# A nanobody against a YopX domain protein

A histidine in a loop near the C-terminus of the target, a YopX domain-containing protein, offered the starting nanobody both a hydrogen-bonding partner and a ring to pack against. Around it lay a short helix, several strands and loops rich in charged residues. All structures and changes in binding described here were computed, and none was checked by experiment.

Target sequence: MMRTFEFRAWDKRKHTYRTADTLFDSVFITPRGKVRVLEDGDIDTDDLSDMIDIETYTGIRDSSEKKKKIFEGDIVHFKSEMISGLGIVKWNEKTGAWEIDDIRPRTKKRGHRIYPFYPEAAYRVDGNVHENPELLEAKK

Starting nanobody: QVQLVESGGGLVQPGRSLRLSCAASGYTSGYLDMAWYRQAPGKQRELVASINYNDRTYYADSVKGRFTISRDNGKNTVYLQMNSLKPEDTAVYYCNVSGRDYWGQGTQVTVSS

Folding the sequences together gives this model.
Amino acid sequence: MMRTFEFRAWDKRKHTYRTADTLFDSVFITPRGKVRVLEDGDIDTDDLSDMIDIETYTGIRDSSEKKKKIFEGDIVHFKSEMISGLGIVKWNEKTGAWEIDDIRPRTKKRGHRIYPFYPEAAYRVDGNVHENPELLEAKK
Amino acid sequence: QVQLVESGGGLVQPGRSLRLSCAASGYTSGYLDMAWYRQAPGKQRELVASINYNDRTYYADSVKGRFTISRDNGKNTVYLQMNSLKPEDTAVYYCNVSGRDYWGQGTQVTVSS
């Protein structure tokens, strides 16, 4: 049984995702986690891990009609019968789990909240932190 | 609504240090992708350092080992600690939220004897 492994690659210098996956243009990760780029058939031998943010597919699709894949760095909202949330999808290295880090304004009654992925909740991808920073702005 | 305020620049001698600060307001999350750029007269603005929502950092080769980007825990304030300054580091320094075309006045850093 093989887990689905997918990722997307945000290029910090170009301010865009590198989406090409061809014989001539691609992004790949070595077994030791080094990030390499293939451009015009040429492999850049430098480790580009600092320049490229690798964002892993969580293995979870949202509840939209398109069933969007939920990646690390996505901004998602969710609702279940008991709880709702809005936050950034992150990997927690201490627990080994995907979490949703709440971005809603804190109040005296509501501190910083972190949610697991609930099996029964409906999720919707609103965007991601790179392309949609406006989703992180305080509302008027 | 959204504002970025850079501070901490100045005139220093080569080999000395400066610490730049950038306060971002108008955001509710402390997990922005933030970066420092610099622009010397007659040159293009260049990326110096960045820190992403997971606190992963990037440094341009010209500053690696000398500059350190950091932020307060979950706050939208980032810092650039600049050690071992060289005349080539002379520029106006800007902070930026990644992917946004918001540029303020910046803060001048001048390194000369």

Residues are numbered sequentially along each chain, with no antibody numbering scheme. That histidine, His130, hydrogen-bonded to the nanobody's Asp33. CDR1 ran along the target's Leu136, Glu137 and Ala138, CDR2 reached from its Lys12 to its Ile88, and CDR3 lay beside its Pro133. Each round mutated the working design, the best nanobody up to that point, and was compared with it.

## CDR3 beside the target's His15 and short helix

Round 1 tried S98T, and predicted binding was reduced. The nanobody's Ser98 had only grazed the target's Trp10, His15, His130 and Pro133. Threonine, with its extra methyl, packed against His15, but the nanobody's Tyr53 lost its packing on His130. That exchange may have been unfavorable in this background, and the serine stayed.

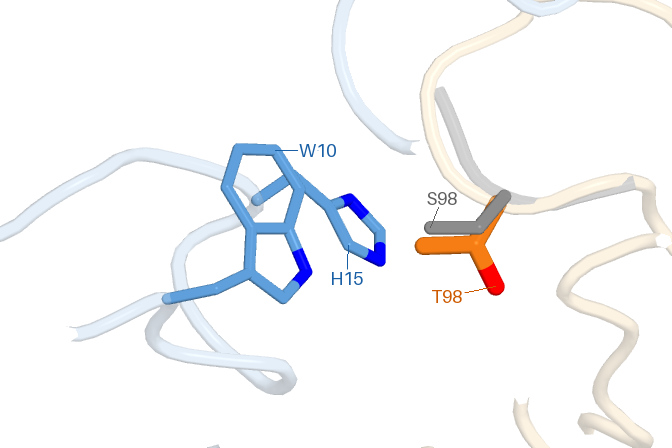
S98T near the target's Trp10 and His15, with the old side chain gray, the new one orange and target residues blue. Only one of the repeated predictions is pictured each time, with dashes for its possible hydrogen bonds; only those that persist from model to model count as bonds in the text.

R100S, in round 2, gave a predicted gain. Arg100 in CDR3 had packed on the target's Pro133 and formed a salt bridge with Glu137, whereas serine merely brushed Pro133. Meanwhile the target's His15 gave up its hydrogen bond to framework Tyr37 and made new ones to the nanobody's Ser98 and Gly99 backbone. An exposed salt bridge often earns little, and removing the long arginine perhaps let CDR3 settle better. R100S entered the working design.

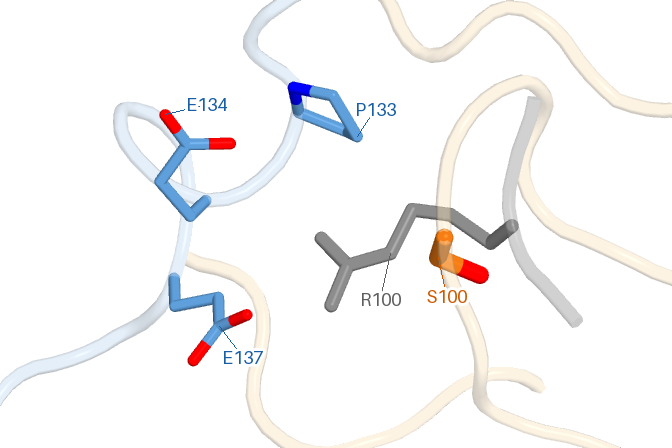
R100S beside the target's Pro133, Glu134 and Glu137.

## Across the three CDRs

Round 3 combined S50K, Y58R, S100D and Y102A, for a large predicted loss. The variant had no reliable pose and was dropped. In CDR2, Ser50 had sat near the target's Lys12, and Tyr58 had packed on its Lys12, Arg13, Asp50 and Met51. In CDR3, Ser100 and Tyr102 had lightly touched the target's Pro133 and Glu137, respectively. Two new positive charges beside Lys12 could have been repulsive, but no single mutation could be blamed.

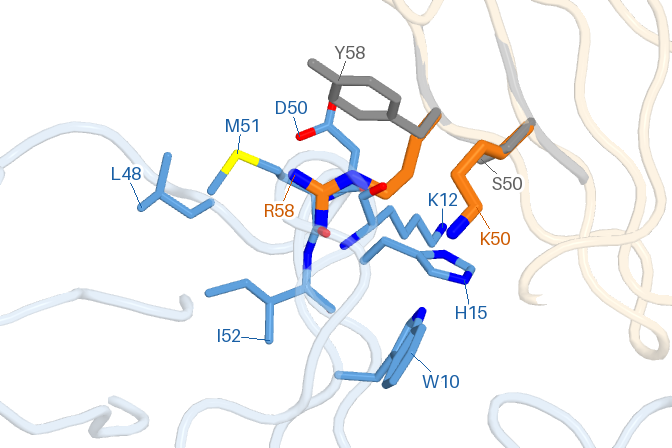
Y58R and S50K laid onto the earlier design's pose, near the target's Lys12, Asp50 and Met51.

In round 4, S29F was predicted to diminish binding sharply. Ser29 in CDR1 had packed against the target's Ile103. Although a phenyl ring might suit isoleucine chemically, the complex could no longer be modelled with confidence, suggesting too little room for it. Ser29 was kept.

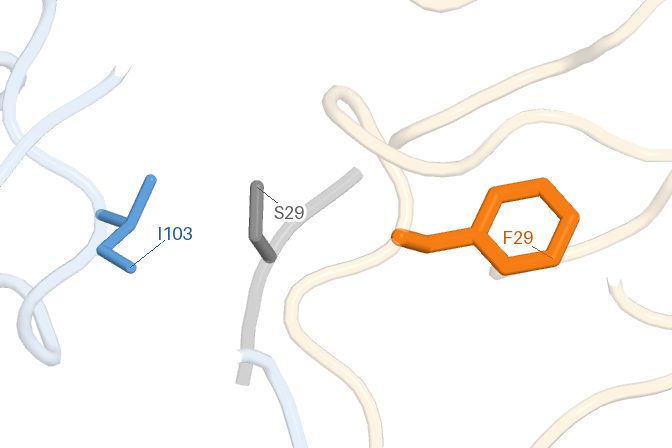
S29F laid onto the earlier design's pose, beside the target's Ile103.

The round 5 variant, with T28I, Y53W, N54K and S98I, was far inferior by the score. With no dependable pose, only the old contacts offered clues. The nanobody's Thr28 had hydrogen-bonded to the backbone of the target's Leu136, and its Ser98 to His15, and isoleucine has no hydroxyl for either job. Its Tyr53 had hydrogen-bonded to the target's Glu55 and Gly73 backbone while packing around Ile88, and its Asn54 had been peripheral. Lost hydrogen bonds were one possible cause, and all four mutations were discarded.

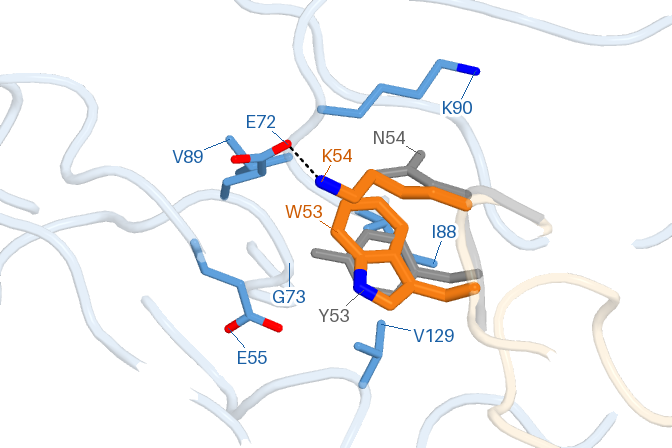
Y53W and N54K among the target's Glu55, Glu72, Gly73, Ile88 and Lys90.

Predicted binding improved with S50V in round 6. Where the nanobody's Ser50 had scarcely reached the target's Lys12, valine packed against it, as now did the nanobody's Asn52. Lysine has a long hydrocarbon stem, which probably suited a small nonpolar neighbor. Farther away, Tyr31 in CDR1 gained packing on the target's Lys90 and a hydrogen bond to Asp101, although the nanobody's Tyr53 lost its bond to Glu55 and its Tyr58 left the target's Asp50. Val50 was carried forward.

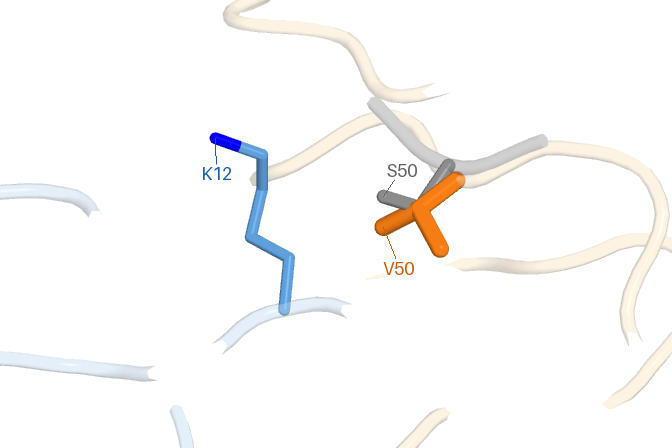
S50V next to the target's Lys12.

Round 7 brought T28S, Y31G, Y53W and G99Y, and predicted binding fell steeply. No convincing pose emerged. Glycine removed the nanobody's Tyr31 ring, which had packed on the target's Ile88, Lys90, Asp101 and Ile103, along with its hydrogen bonds to Asp101 and His112. Serine kept the hydroxyl of Thr28 but not its methyl, while the nanobody's Tyr53 and Gly99, both near the target's His130, became bulkier. Losing Tyr31 looked costly, though its effect was not isolated, and the set was rejected.

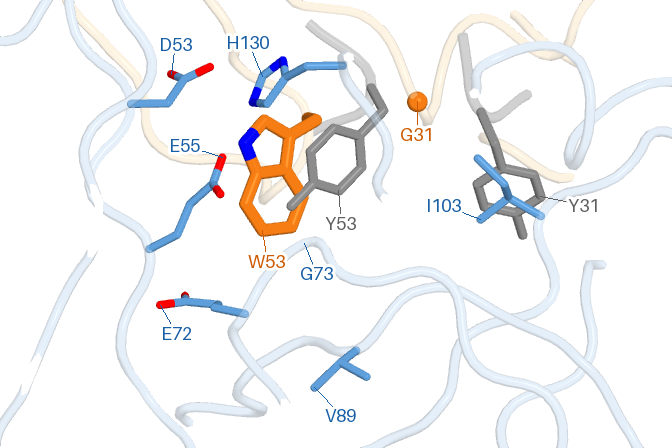
Y53W and Y31G with the target's Glu72, Gly73, Ile103 and His130.

S98T returned in round 8, now alongside Ser100 and Val50, and left predicted binding essentially unchanged. Threonine again turned a glancing contact with the target's His15 into packing, while the nanobody's Tyr102 lost a hydrogen bond to Glu137. Set against round 1, this suggested that the methyl's effect depended on its surroundings. It was not adopted here.

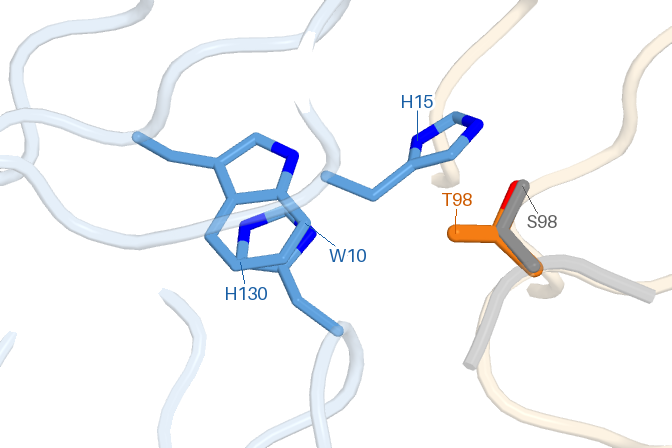
S98T with the target's Trp10, His15 and His130.

Together, T28I, N52T, Y53W and S98V produced a large predicted loss in round 9. The pose was uncertain, and none was retained. Isoleucine removed the Thr28 hydroxyl, which had bonded to the backbone of the target's Ile103 and Leu136. The shorter threonine may have failed to reach the target's Asp53, the hydrogen-bonding partner of the nanobody's Asn52. Tryptophan enlarged the ring facing the target's Ile88, and valine replaced a serine only loosely engaged with its His15. These effects could not be separated.

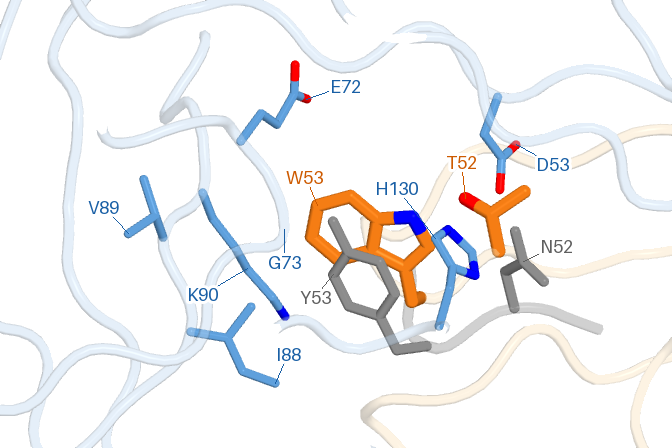
Y53W and N52T near the target's Asp53, Glu72, Ile88 and His130.

## CDR2 and the acidic residues it faced

With R56K in round 10, the nanobody was inferior by the score. Its Arg56 had packed on the target's Asp53, which lysine hardly touched. The nanobody's Asn52 also lost its packing on Lys12, and its Tyr102 the hydrogen bond to Glu137. Since the charge was conserved, arginine's reach and flat guanidinium group may have been what mattered. Arg56 remained.

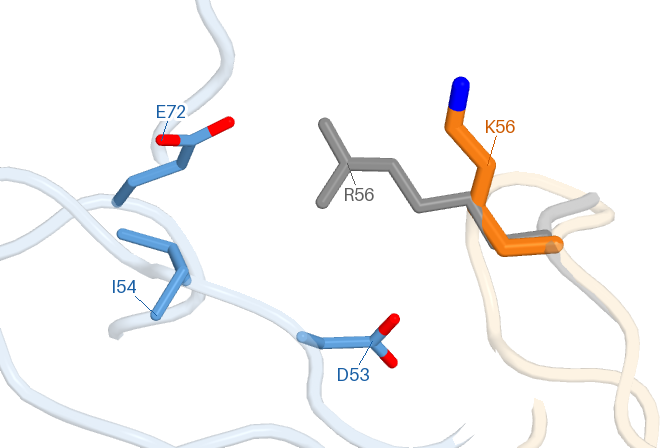
R56K near the target's Asp53, Ile54 and Glu72.

Round 11 combined Y53W, N54R, S98T and G99N, and was predicted to boost binding. The nanobody's Trp53 kept tyrosine's packing on the target's Ile88, Lys90 and Val129, left His130, and spread onto Glu72 and Gly73. Arg54 formed a salt bridge with Glu72, where asparagine had made no lasting contact. In CDR3, Thr98 packed on the target's His15, and Asn99 hydrogen-bonded to the His130 backbone, which glycine had only skimmed. The nanobody's Tyr31 gained a bond to Lys90, while its Asn52 and Arg56 lost packing contacts.

All four joined the working design, with the credit undivided. Tryptophan was evidently acceptable here, so its earlier setbacks probably involved the accompanying mutations, which each time included one at Thr28.

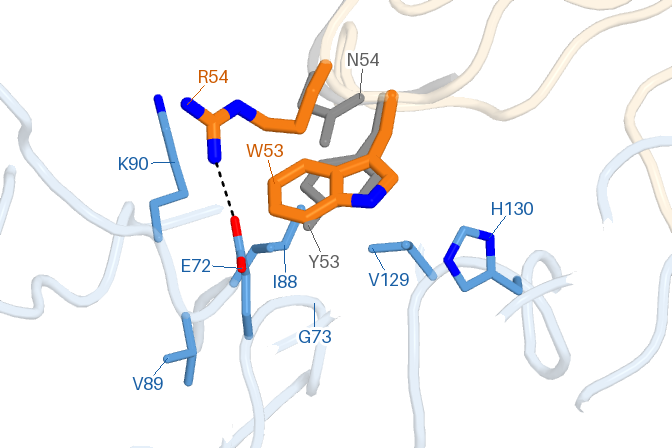
Y53W and N54R with the target's Glu72, Gly73, Ile88, Lys90 and Val129.

## CDR3 against the target's Pro133

S100A made no appreciable difference to predicted binding in round 12. Alanine packed on the target's Pro133, which serine had only brushed, but the added contact apparently counted for little. Either small side chain seemed adequate, and serine was kept.

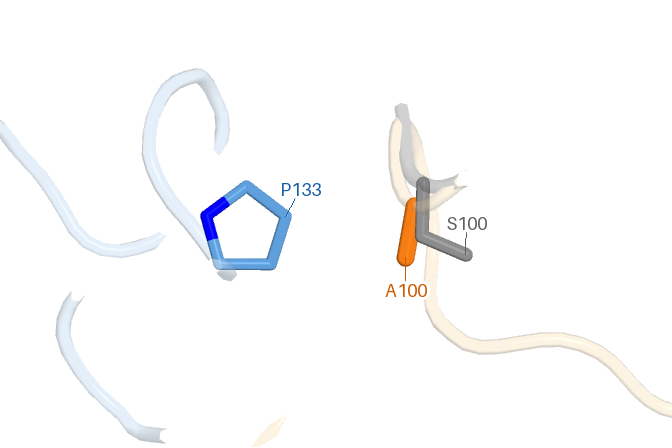
S100A beside the target's Pro133.

Predicted binding also held level in round 13, with N99S. Serine preserved the hydrogen bond to the target's His130 backbone and added packing on Glu131 and Pro133, while the nanobody's Val97 also met Pro133. The shared hydrogen bond may explain why the two polar residues were interchangeable. Asn99 stayed.

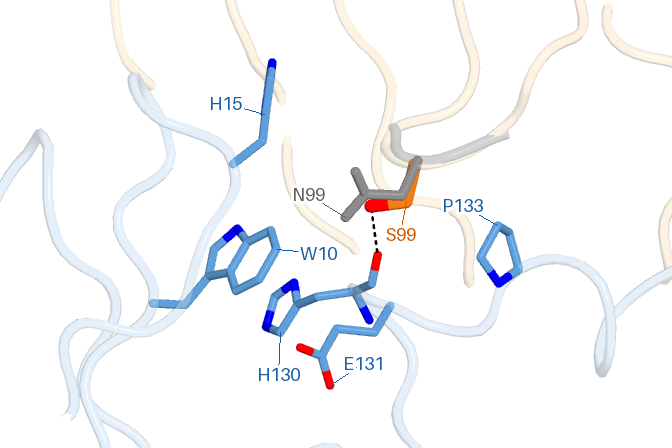
N99S near the target's His130, Glu131 and Pro133.

## CDR1 along the target's C-terminal stretch

Round 14 tested G26Y and gave a large predicted loss. The nanobody's Gly26 had made a main-chain hydrogen bond with the target's Ala138, and the tyrosine variant could not be placed with confidence. Glycine permits close approaches and backbone angles that other residues resist, and either might have been needed. It was retained.

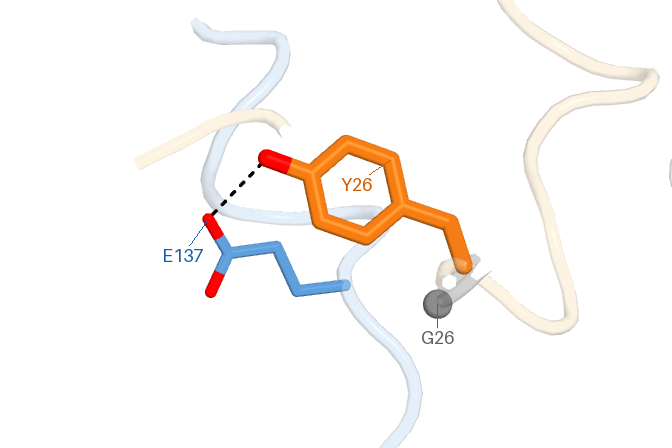
G26Y near the target's Glu137.

After Y27F in round 15, predicted binding was about the same. Phenylalanine packed on the target's Leu136 and Glu137 just as tyrosine had, and the nanobody's Arg56 regained contact with the target's Asp53. The hydroxyl appeared dispensable, but the working design kept Tyr27.

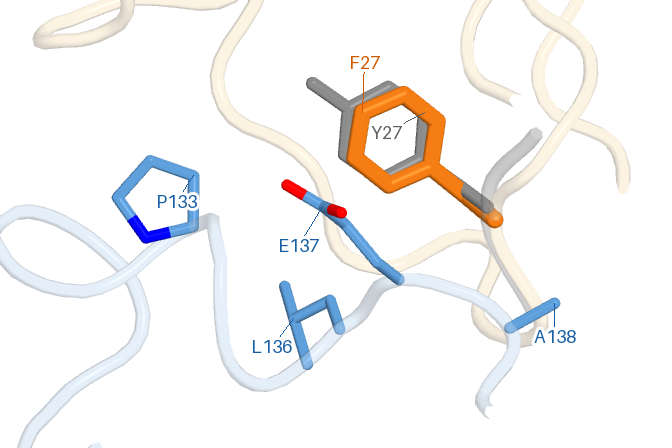
Y27F with the target's Pro133, Leu136, Glu137 and Ala138.

Y27H, in round 16, greatly reduced predicted binding. No trustworthy pose replaced the one in which tyrosine lay on the target's Leu136 and Glu137. Given that phenylalanine was tolerated, histidine's ring was probably too small or too polar to cover the leucine. The mutation was dropped.

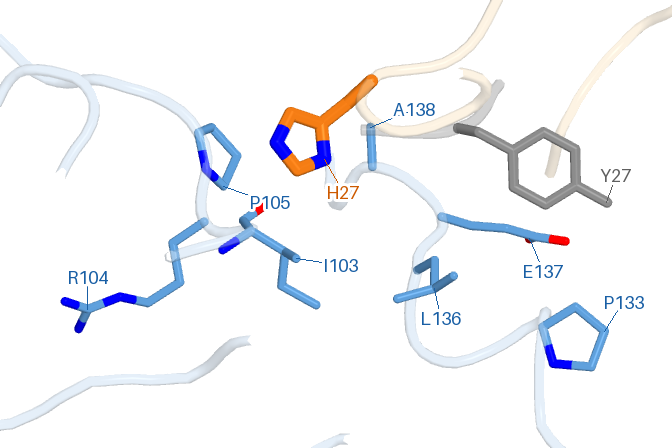
Y27H near the target's Ile103, Pro133, Leu136 and Glu137.

In round 17, S29V proved far inferior by the score. The nanobody's Ser29 had been lodged against the target's Ile103 and Leu136, and valine left the binding mode unresolved. As with phenylalanine, a larger nonpolar side chain fared badly despite nonpolar neighbors, pointing to tight space or a role for serine in shaping the loop. Serine stayed.

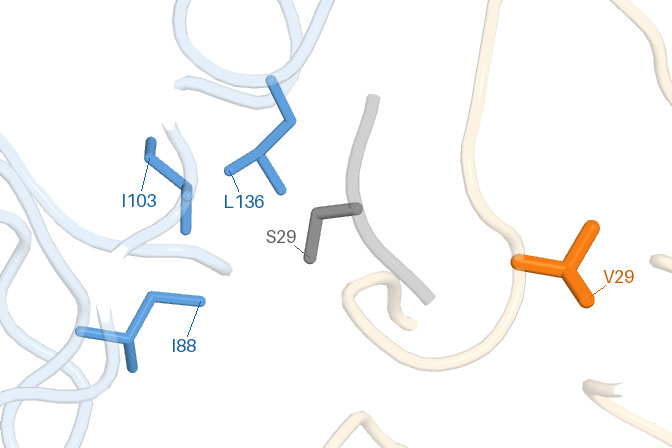
S29V laid onto the earlier design's pose, near the target's Ile88, Ile103 and Leu136.

## The edges of the interface

Round 18 introduced G26A, R54N, Y58A and Y102N, with a large predicted loss. The nanobody's Ala26 lacked glycine's main-chain bond to the target's Ala138, and its Asn54 gave up the Glu72 salt bridge. Ala58 still met the target's Lys12 and Arg13 but no longer Met51, and Asn102 lost tyrosine's packing on Glu137. Elsewhere, the nanobody's Thr28 slipped off Ala138 and its Tyr31 lost the Lys90 bond, though its Arg56 regained packing on the target's Asp53. The damage was plausibly cumulative, and the set was rejected.

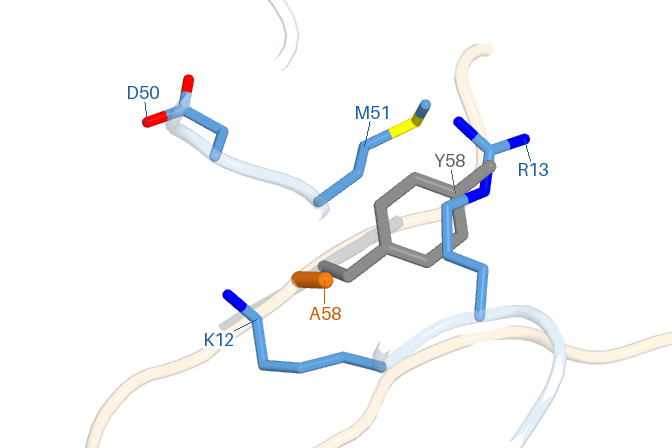
Y58A with the target's Lys12, Arg13, Asp50 and Met51.

## The resulting interface

The best design overall came from round 11 and carried S50V, Y53W, N54R, S98T, G99N and R100S. Its interface was modelled with confidence, and its predicted binding was much improved over the start.

Final nanobody: QVQLVESGGGLVQPGRSLRLSCAASGYTSGYLDMAWYRQAPGKQRELVAVINWRDRTYYADSVKGRFTISRDNGKNTVYLQMNSLKPEDTAVYYCNVTNSDYWGQGTQVTVSS

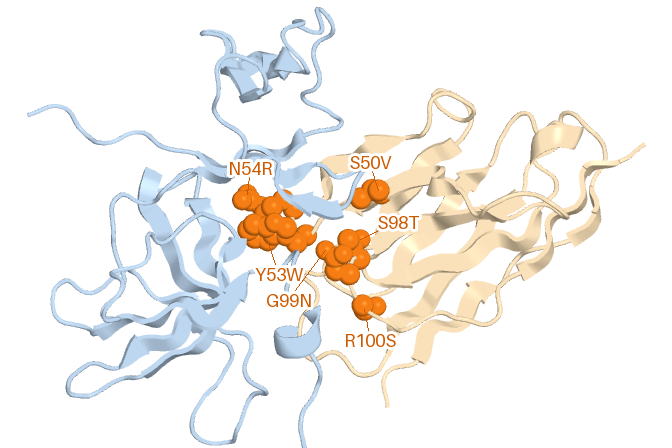
The whole final complex, with the target pale blue, the nanobody pale orange and side chains that differ from the start as orange spheres.

The predictions favored a closely fitted CDR1 along the target's Leu136 to Ala138: glycine at nanobody position 26, tyrosine or phenylalanine at 27, and serine at 29. Thr28 bonded to the target's backbone, and Tyr31 to its Lys90 and Asp101. Both seemed worth preserving, although neither was mutated alone.

In CDR2, they favored valine at 50 against the target's Lys12 and arginine over lysine at 56. The best combination also placed Trp53 over the target's Ile88 and Val129, Arg54 by its Glu72, and Tyr58 across its Lys12, Arg13 and Met51. Around the target's His130, the modelled interface used the nanobody's Asp33 and a small hydrogen-bonding residue at 99, with serine or alanine sufficing at 100.

The choices to avoid, by these predictions, were bulk at nanobody positions 26 and 29, histidine at 27, and arginine at 100, despite the salt bridge it offered.